# Nanobody replacements at a helical surface of CheC

The starting design was a 118-residue nanobody set against a largely helical face of CheC, an inhibitor of MCP methylation. A prediction model supplied every structure and effect described here; none was measured. Numbering is sequential along each chain, rather than by antibody convention.

Target: MTLMVDIRKLSFINEMAKVGTNGVADNMTKLTGQDAQMEVMKTNFIDVDDLDSQLEPGKRVGVRVRLLNPPHGHILILFPEESAKKITAIMLNDVVDDMSDVSGKMARSAVEEMGNMMASGFIDGWADVMGRMIDTAAPQLVYAPGEEIVTRTAGLGNDDLALFFDSDLTVPSYQIEAEIYAFPDLEEFVELVNGIDVQPA

Starting design: QVQLQESGGGLVQAGGSLRLSCAASAALSDLAIVGWYRQAPGKERAAAAAANILGNTKAADSVKGRFTISRDNAKNTVYLQMNSLKPEDTAVYYCAALTVEFDFNGYWGQGTQVTVSS

The predicted pose of the binder on its target:
């Protein structure tokens, strides 16, 4: 099977990236109460073995969300440890006063919920353009070197080539950083794009 | 692993003041949240005051205006200034901290007794 994208459908791919980007940034802004900055996500077609060329070294706290409807795939949100500490503080600000205990489970849940809400913003953007809901599995928290998380997630697709969207997000007032990836199934995404009527809305 | 050591507890008369200290074995910048909790006889442990890495502080309603949490990053020490003490403030006071590094863990000190007499 030949995986080809008609060049006339590039505007649809750009719209998908744009609405996904806006969804992530809007939800991050709502959750932190501070402006989030994120460039429109880049579209990548690369050999899975070459993914590590852009990755900064170090451990990341990752939130991975699996898509349960076509296009299947994963959304991945990666936080440096310093950002994860700040997210924990933000998400738990109103809850700490009511607790009789302080536990690591609460910190994990705070970061997991932040990442899940960011992924939901991306997914809602795509769902709006596609005209249907996209269901997700429960988020998965991962803590490992960022290269390992990204390459493992890309490898779930069973192909030598990876299709993914990525960008960096910042919240400058808090000096929070995040790396955002979307890994839709390559064949399903190409079929989605090729099946779209490119008439003006 | 973070170790927390409280000091400064004791016996004080109502209306008096105490300052509790909590020495941390890690830099305070490694702690997402740090705070003071207290457990009065026969009651559950409850938050008294907390500070987070973003600089926000909170105090429980029962101690607001009387208790102030502060940090000394150079000494890796967190303080609880307790003013206008009442007999109801009698409790064991614990320092607690929450990290994200490695394993998202919570740590507690051994506690220091504060007794406020009439």
């Amino acid at each position: 099977m030949t995986l080809m994208v008609d060049i006339r459908k590039l505007s649809f791919i750009n719209e998908m990236a744009k609405v996904g980007t806006n969804g992530v940034a809007d939800n991050m802004t709502k959750l932190t109460g501070q402006d989030a900055q994120m460039e429109v996500m880049k579209t990548n077609f690369i050999d899975v073995d070459d993914l590590d060329s852009q990755l900064e070294p170090g451990k990341r706290v990752g939130v991975r969300v699996r898509l349960l409807n076509p296009p299947h795939g994963h959304i991945l949100i990666l936080f440096p440890e310093e950002s994860a500490k700040k997210i924990t503080a933000i998400m738990l600000n109103d809850v700490v006063d009511d607790m009789s205990d302080v536990s690591g489970k609460m910190a994990r849940s705070a970061v997991e919920e932040m990442g899940n809400m960011m992924a939901s913003g991306f997914i809602d953007g795509w769902a709006d353009v596609m005209g249907r809901m996209i269901d997700t599995a429960a988020p998965q928290l991962v803590y490992a070197p960022g290269e390992e998380i990204v390459t493992r997630t890309a490898g779930l697709g069973n192909d030598d080539l990876a299709l993914f969207f990525d960008s960096d997000l910042t919240v400058p007032s808090y000096q929070i950083e995040a790396e955002i990836y979307a890994f839709p199934d390559l064949e399903e995404f190409v079929e989605l794009v090729n099946g779209i009527d490119v008439q003006p809305a | 692993q973070v170790q927390l050591q409280e000091s400064g507890g004791g016996l004080v008369q109502a209306g008096g003041s105490l300052r509790l200290s909590c020495a941390a074995s890690a830099a305070l910048s490694d702690l997402a949240i740090v705070g003071w909790y207290r457990q009065a006889p026969g009651k559950e442990r409850a938050a008294a005051a907390a500070a987070n890495i973003l600089g926000n502080t909170k105090a429980a309603d029962s101690v607001k205006g009387r208790f102030t949490i502060s940090r000394d990053n150079a000494k890796n020490t967190v303080y609880l200034q307790m003013n206008s003490l009442k007999p109801e403030d009698t409790a064991v006071y614990y320092c607690a901290a929450l990290t994200v590094e490695f394993d998202f863990n919570g740590y507690w000190g051994q506690g220091t007794q504060v007794t406020v007499s009439s």

CDR1 and CDR2 lay along the target helix bearing K85 and A89, while CDR3 reached across to target A107 and R108. The binder's F104 nestled among target V61, G104, A107, R108 and L141, and framework residues met the loop containing target D97 and V102.

## 1. L98->V

Binder L98, in CDR3, rested against target V102, S103 and A107. Shortening it through L98->V lowered predicted affinity, and no reliable pose emerged. Valine is also hydrophobic, but it probably lacked the reach to fill the same space.

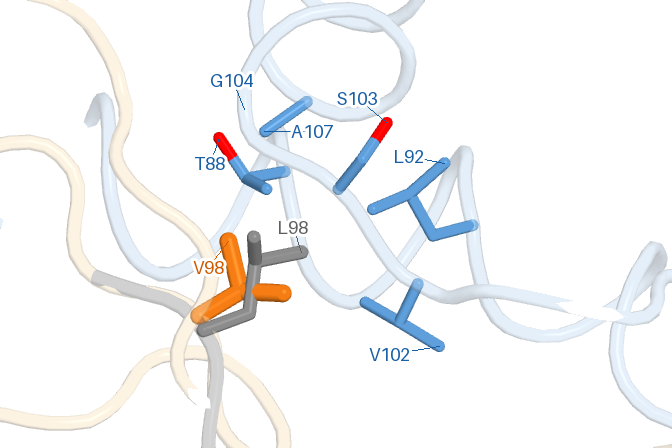
L98->V near target V102, S103 and A107, with the old side chain gray, the new one orange and target residues blue. Each close-up shows one of several predicted models, with close polar atoms joined by dashes; some don't hold up in repeat predictions, and the text doesn't count them.

## 2. I53->L

The replacement I53->L changed a CDR2 residue that lay against target K85 and K86. Predicted affinity was lower, and the mutant could not be placed with confidence. These side chains are isomers, so the position of the branch may matter for fitting against the lysines' hydrocarbon stems.

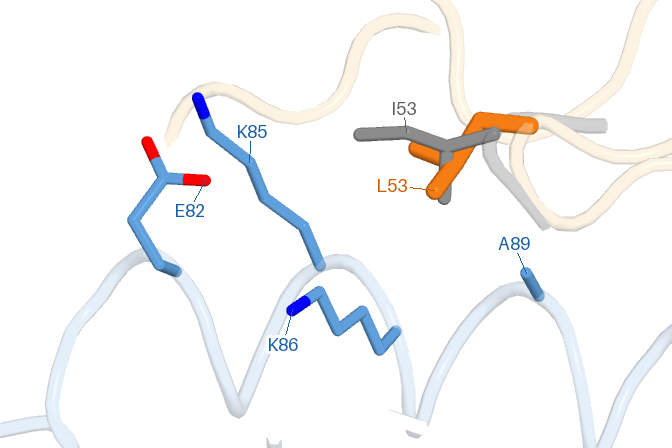
I53->L beside target E82, K85, K86 and A89.

## 3. I53->F

I53->F put an aromatic ring where isoleucine had met target K85 and K86. This was predicted to diminish binding sharply and left the pose uncertain. Taken with the leucine result, it suggested that shape mattered more here than hydrophobicity alone.

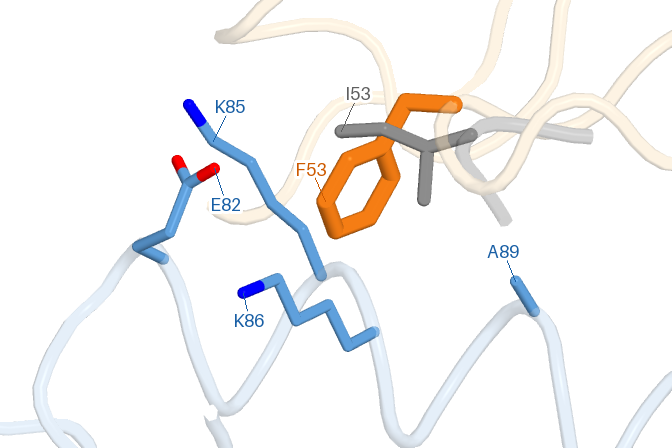
I53->F with target E82, K85, K86 and A89.

## 4. G106->W

Binder G106, in CDR3, only grazed target V102, S103 and G104. With G106->W, predicted affinity was about the same, and the starting design remained the running best. The tryptophan leaned on target V102 and S103 and hydrogen-bonded to the V102 backbone. However, binder Y37 lost contact with V102, and binder L98 with both residues, so gains and losses may have cancelled.

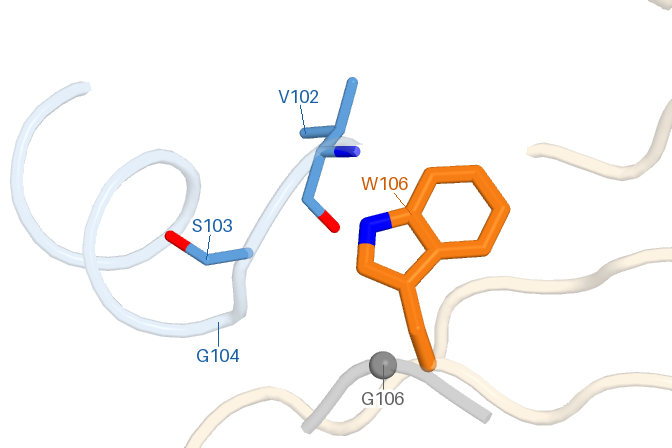
G106->W next to target V102, S103 and G104.

## 5. L54->N

L54->N placed a polar amide in CDR2, where leucine had sat against target K86, A89, I90 and Y174. Predicted affinity fell steeply, with no dependable pose. This largely nonpolar patch presumably offered an amide little in return for shedding its water.

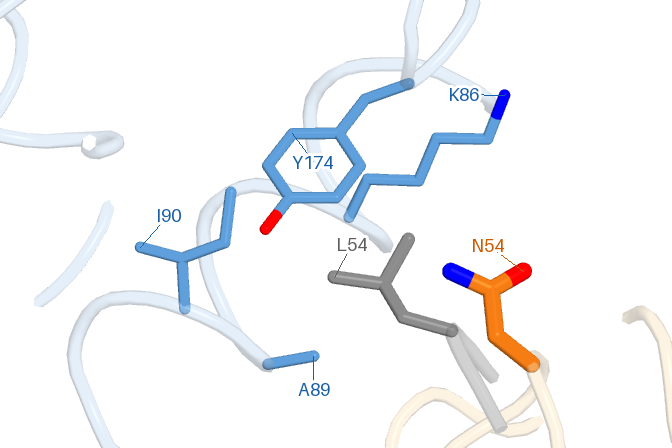
L54->N, overlaid on the earlier design's pose, with target K86, A89, I90 and Y174.

## 6. L98->G

L98->G removed the binder side chain that touched target V102, S103 and A107. The mutant was predicted to bind much more weakly, and its placement was uncertain. The loss exceeded that with valine, as would be expected if glycine left a larger cavity and a looser loop.

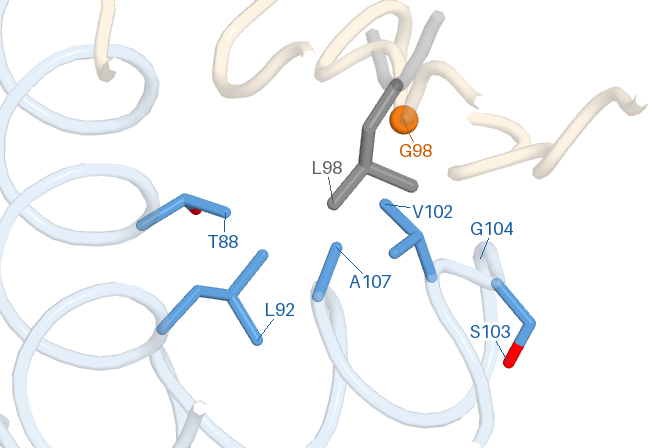
L98->G near target T88, L92, V102 and A107.

## 7. L31->F

Binder L31, in CDR1, had no consistent contact with the target. The replacement L31->F was predicted to boost binding, and this mutant became the running best. Phenylalanine made no lasting contact either, so the interface did not explain the gain. The ring may have steadied CDR1 from within the nanobody.

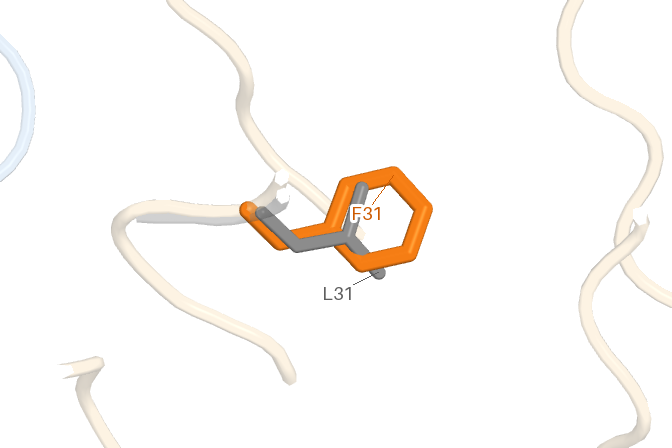
L31->F, with no target residue near enough to be drawn.

## 8. N105->S

N105->S shortened a polar CDR3 residue that just brushed target G104. Predicted affinity was higher, and the replacement was carried forward with L31->F. Serine touched G104 just as lightly, but binder D103 gained a salt bridge with target R108. A small adjustment of the loop may have brought these opposite charges together.

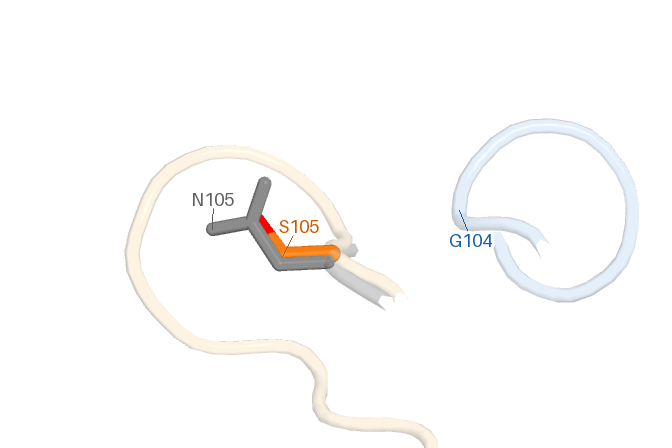
N105->S beside target G104.

## 9. F102->L

Binder F102, also in CDR3, made only glancing contact with target Y143. Exchanging its ring for an aliphatic chain, F102->L, made predicted affinity far lower. Yet leucine settled against Y143, and binder F104 gained a backbone hydrogen bond with target G104. The contacts did not account for the loss; perhaps the ring had supported the shape of CDR3.

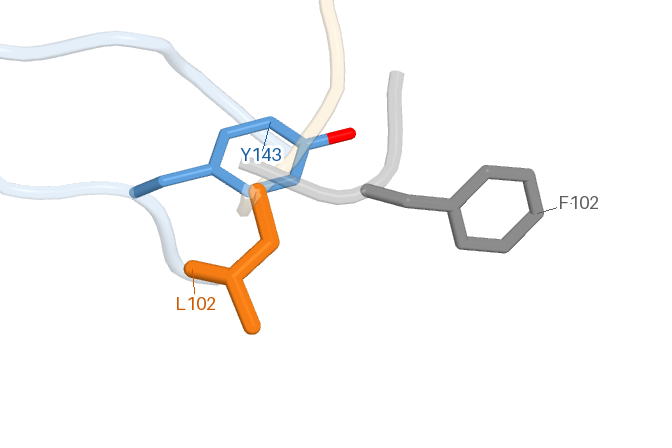
F102->L beside target Y143.

## 10. A32->F

The methyl group of binder A32, in CDR1, sat against target K85 and T88. Enlarging it through A32->F was predicted to diminish binding greatly. No trustworthy pose was found, plausibly because a ring could not fit where the loop ran so close to the helix.

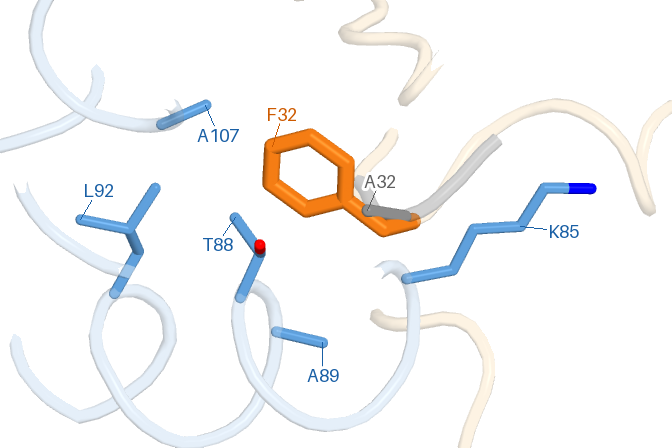
A32->F among target K85, T88, A89, L92 and A107.

## 11. N56->D

N56->D introduced a negative charge at a CDR2 position that skimmed target N93. Predicted affinity was essentially unchanged, and the replacement was not kept. Aspartate made the same marginal contact, suggesting an exposed position where water could accommodate either side chain.

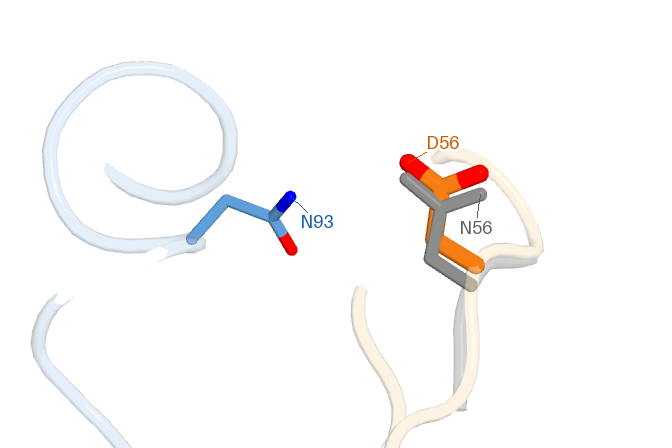
N56->D near target N93.

## 12. S105->R

Binder S105 lay in light contact with target G104, and S105->R gave it a long, positively charged side chain. Predicted binding held level, so serine stayed. Arginine also only grazed G104 and probably extended into solvent. Its tolerance argued against small size as the sole reason for serine's advantage over asparagine.

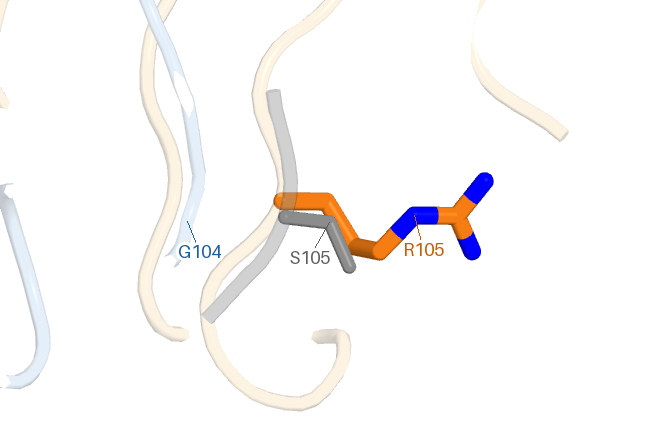
S105->R beside target G104.

## 13. A32->N

A32->N set a modestly larger, polar group in place of the alanine touching target K85 and T88. Much lower predicted affinity followed, and the pose was unresolved. Even this increase in size may have been too much, with burial of the amide a possible further cost.

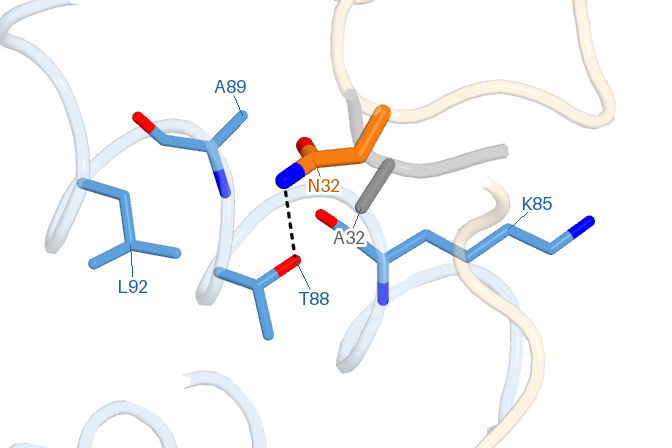
A32->N near target K85, T88, A89 and L92.

## 14. L98->F

L98->F enlarged the binder residue lying against target V102, S103 and A107. Predicted binding weakened markedly, and the mutant had no convincing placement. Since smaller and larger side chains had both fared worse, the space appeared closely matched to leucine.

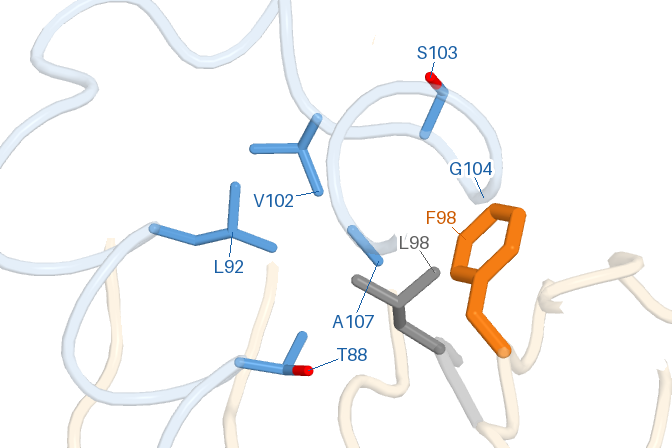
L98->F with target T88, L92, V102 and A107.

## 15. A32->Y

With A32->Y, a hydroxyl-bearing ring replaced the methyl group that met target K85 and T88. Predicted affinity was far lower, and the pose could not be established. Phenylalanine, asparagine and tyrosine differ in polarity but all exceed alanine in size, making crowding the simplest shared explanation.

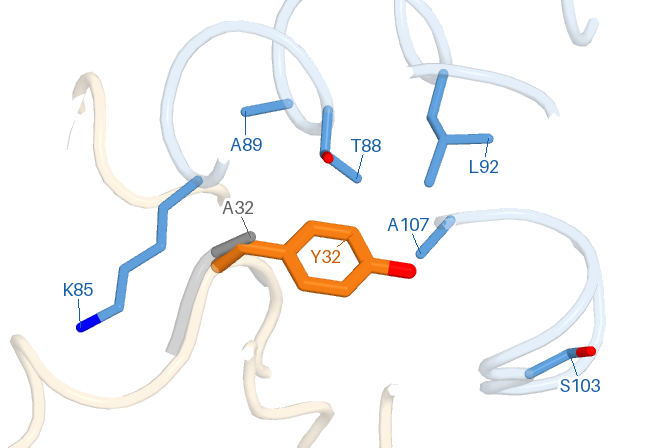
A32->Y among target K85, T88, A89, L92 and A107.

## 16. G106->S

G106->S added a small polar side chain where glycine had skirted target V102, S103 and G104. This was predicted to boost binding, and the mutant became the running best. Serine touched V102 and G104 only lightly, while binder A47 gained contact with target V96. Binder A96 lost contact with target V102, binder L98 lost target S103, and binder W108 gave up its hydrogen bond to the V102 backbone. These shifts offered no clear explanation, although serine may have stiffened the loop.

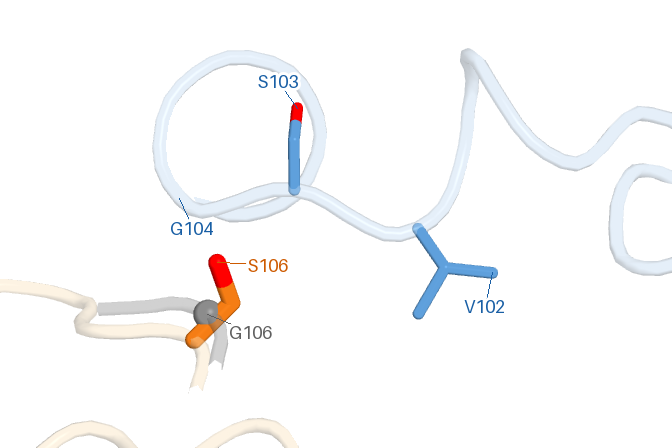
G106->S next to target V102, S103 and G104.

## 17. L54->N

L54->N was tested again, now on the running best carrying L31->F/N105->S/G106->S, where leucine still contacted target K86, A89, I90 and Y174. Predicted affinity dropped heavily, and leucine was retained. Asparagine hydrogen-bonded to the K86 backbone and still touched K86 and Y174, but no longer A89 or I90; binder A47 also lost target D97. The hydrogen bond apparently could not repay the lost hydrophobic packing.

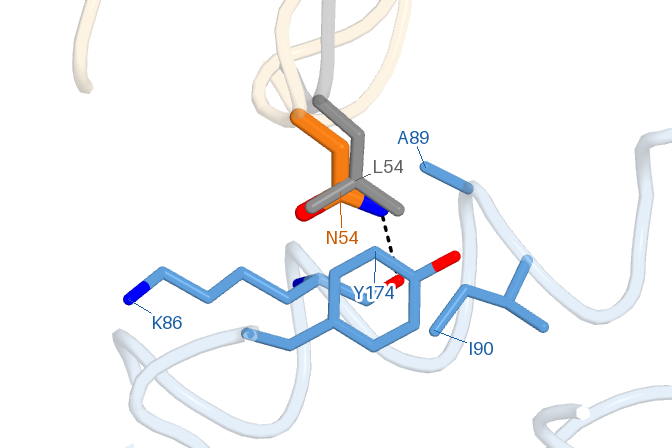
L54->N with target K86, A89, I90 and Y174.

## The final design and the target's preferences

The best design overall carried L31->F/N105->S/G106->S. Its predicted affinity was far higher than that of the starting design, and its interface was modelled with confidence.

Final design: QVQLQESGGGLVQAGGSLRLSCAASAALSDFAIVGWYRQAPGKERAAAAAANILGNTKAADSVKGRFTISRDNAKNTVYLQMNSLKPEDTAVYYCAALTVEFDFSSYWGQGTQVTVSS

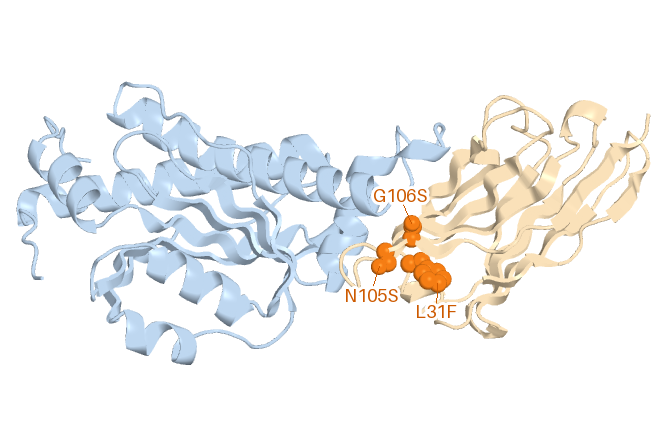
The final complex, with CheC pale blue, the nanobody pale orange and side chains that differ from the start as orange spheres.

The predictions favored a close, largely nonpolar fit to the CheC helices. That meant a small alanine at binder position 32 against target K85 and T88, a β-branched isoleucine at 53 against K85 and K86, leucine at 54 on the patch around A89 and I90, and leucine at 98 against A107. Binder F104 in its mostly hydrophobic pocket, the salt bridge from binder D103 to target R108, and framework contacts with target M99 also featured in the final interface, although no replacement tested them directly.

The predicted gains came from positions with little or no target contact, with phenylalanine favored at binder position 31 and serine at 105 and 106. Charge was tolerated at 56 and 105 without benefit. The changes to avoid, on these predictions, were added bulk at 32, a different shape at 53, a polar amide at 54, a smaller or larger side chain at 98, and leucine in place of the ring at 102.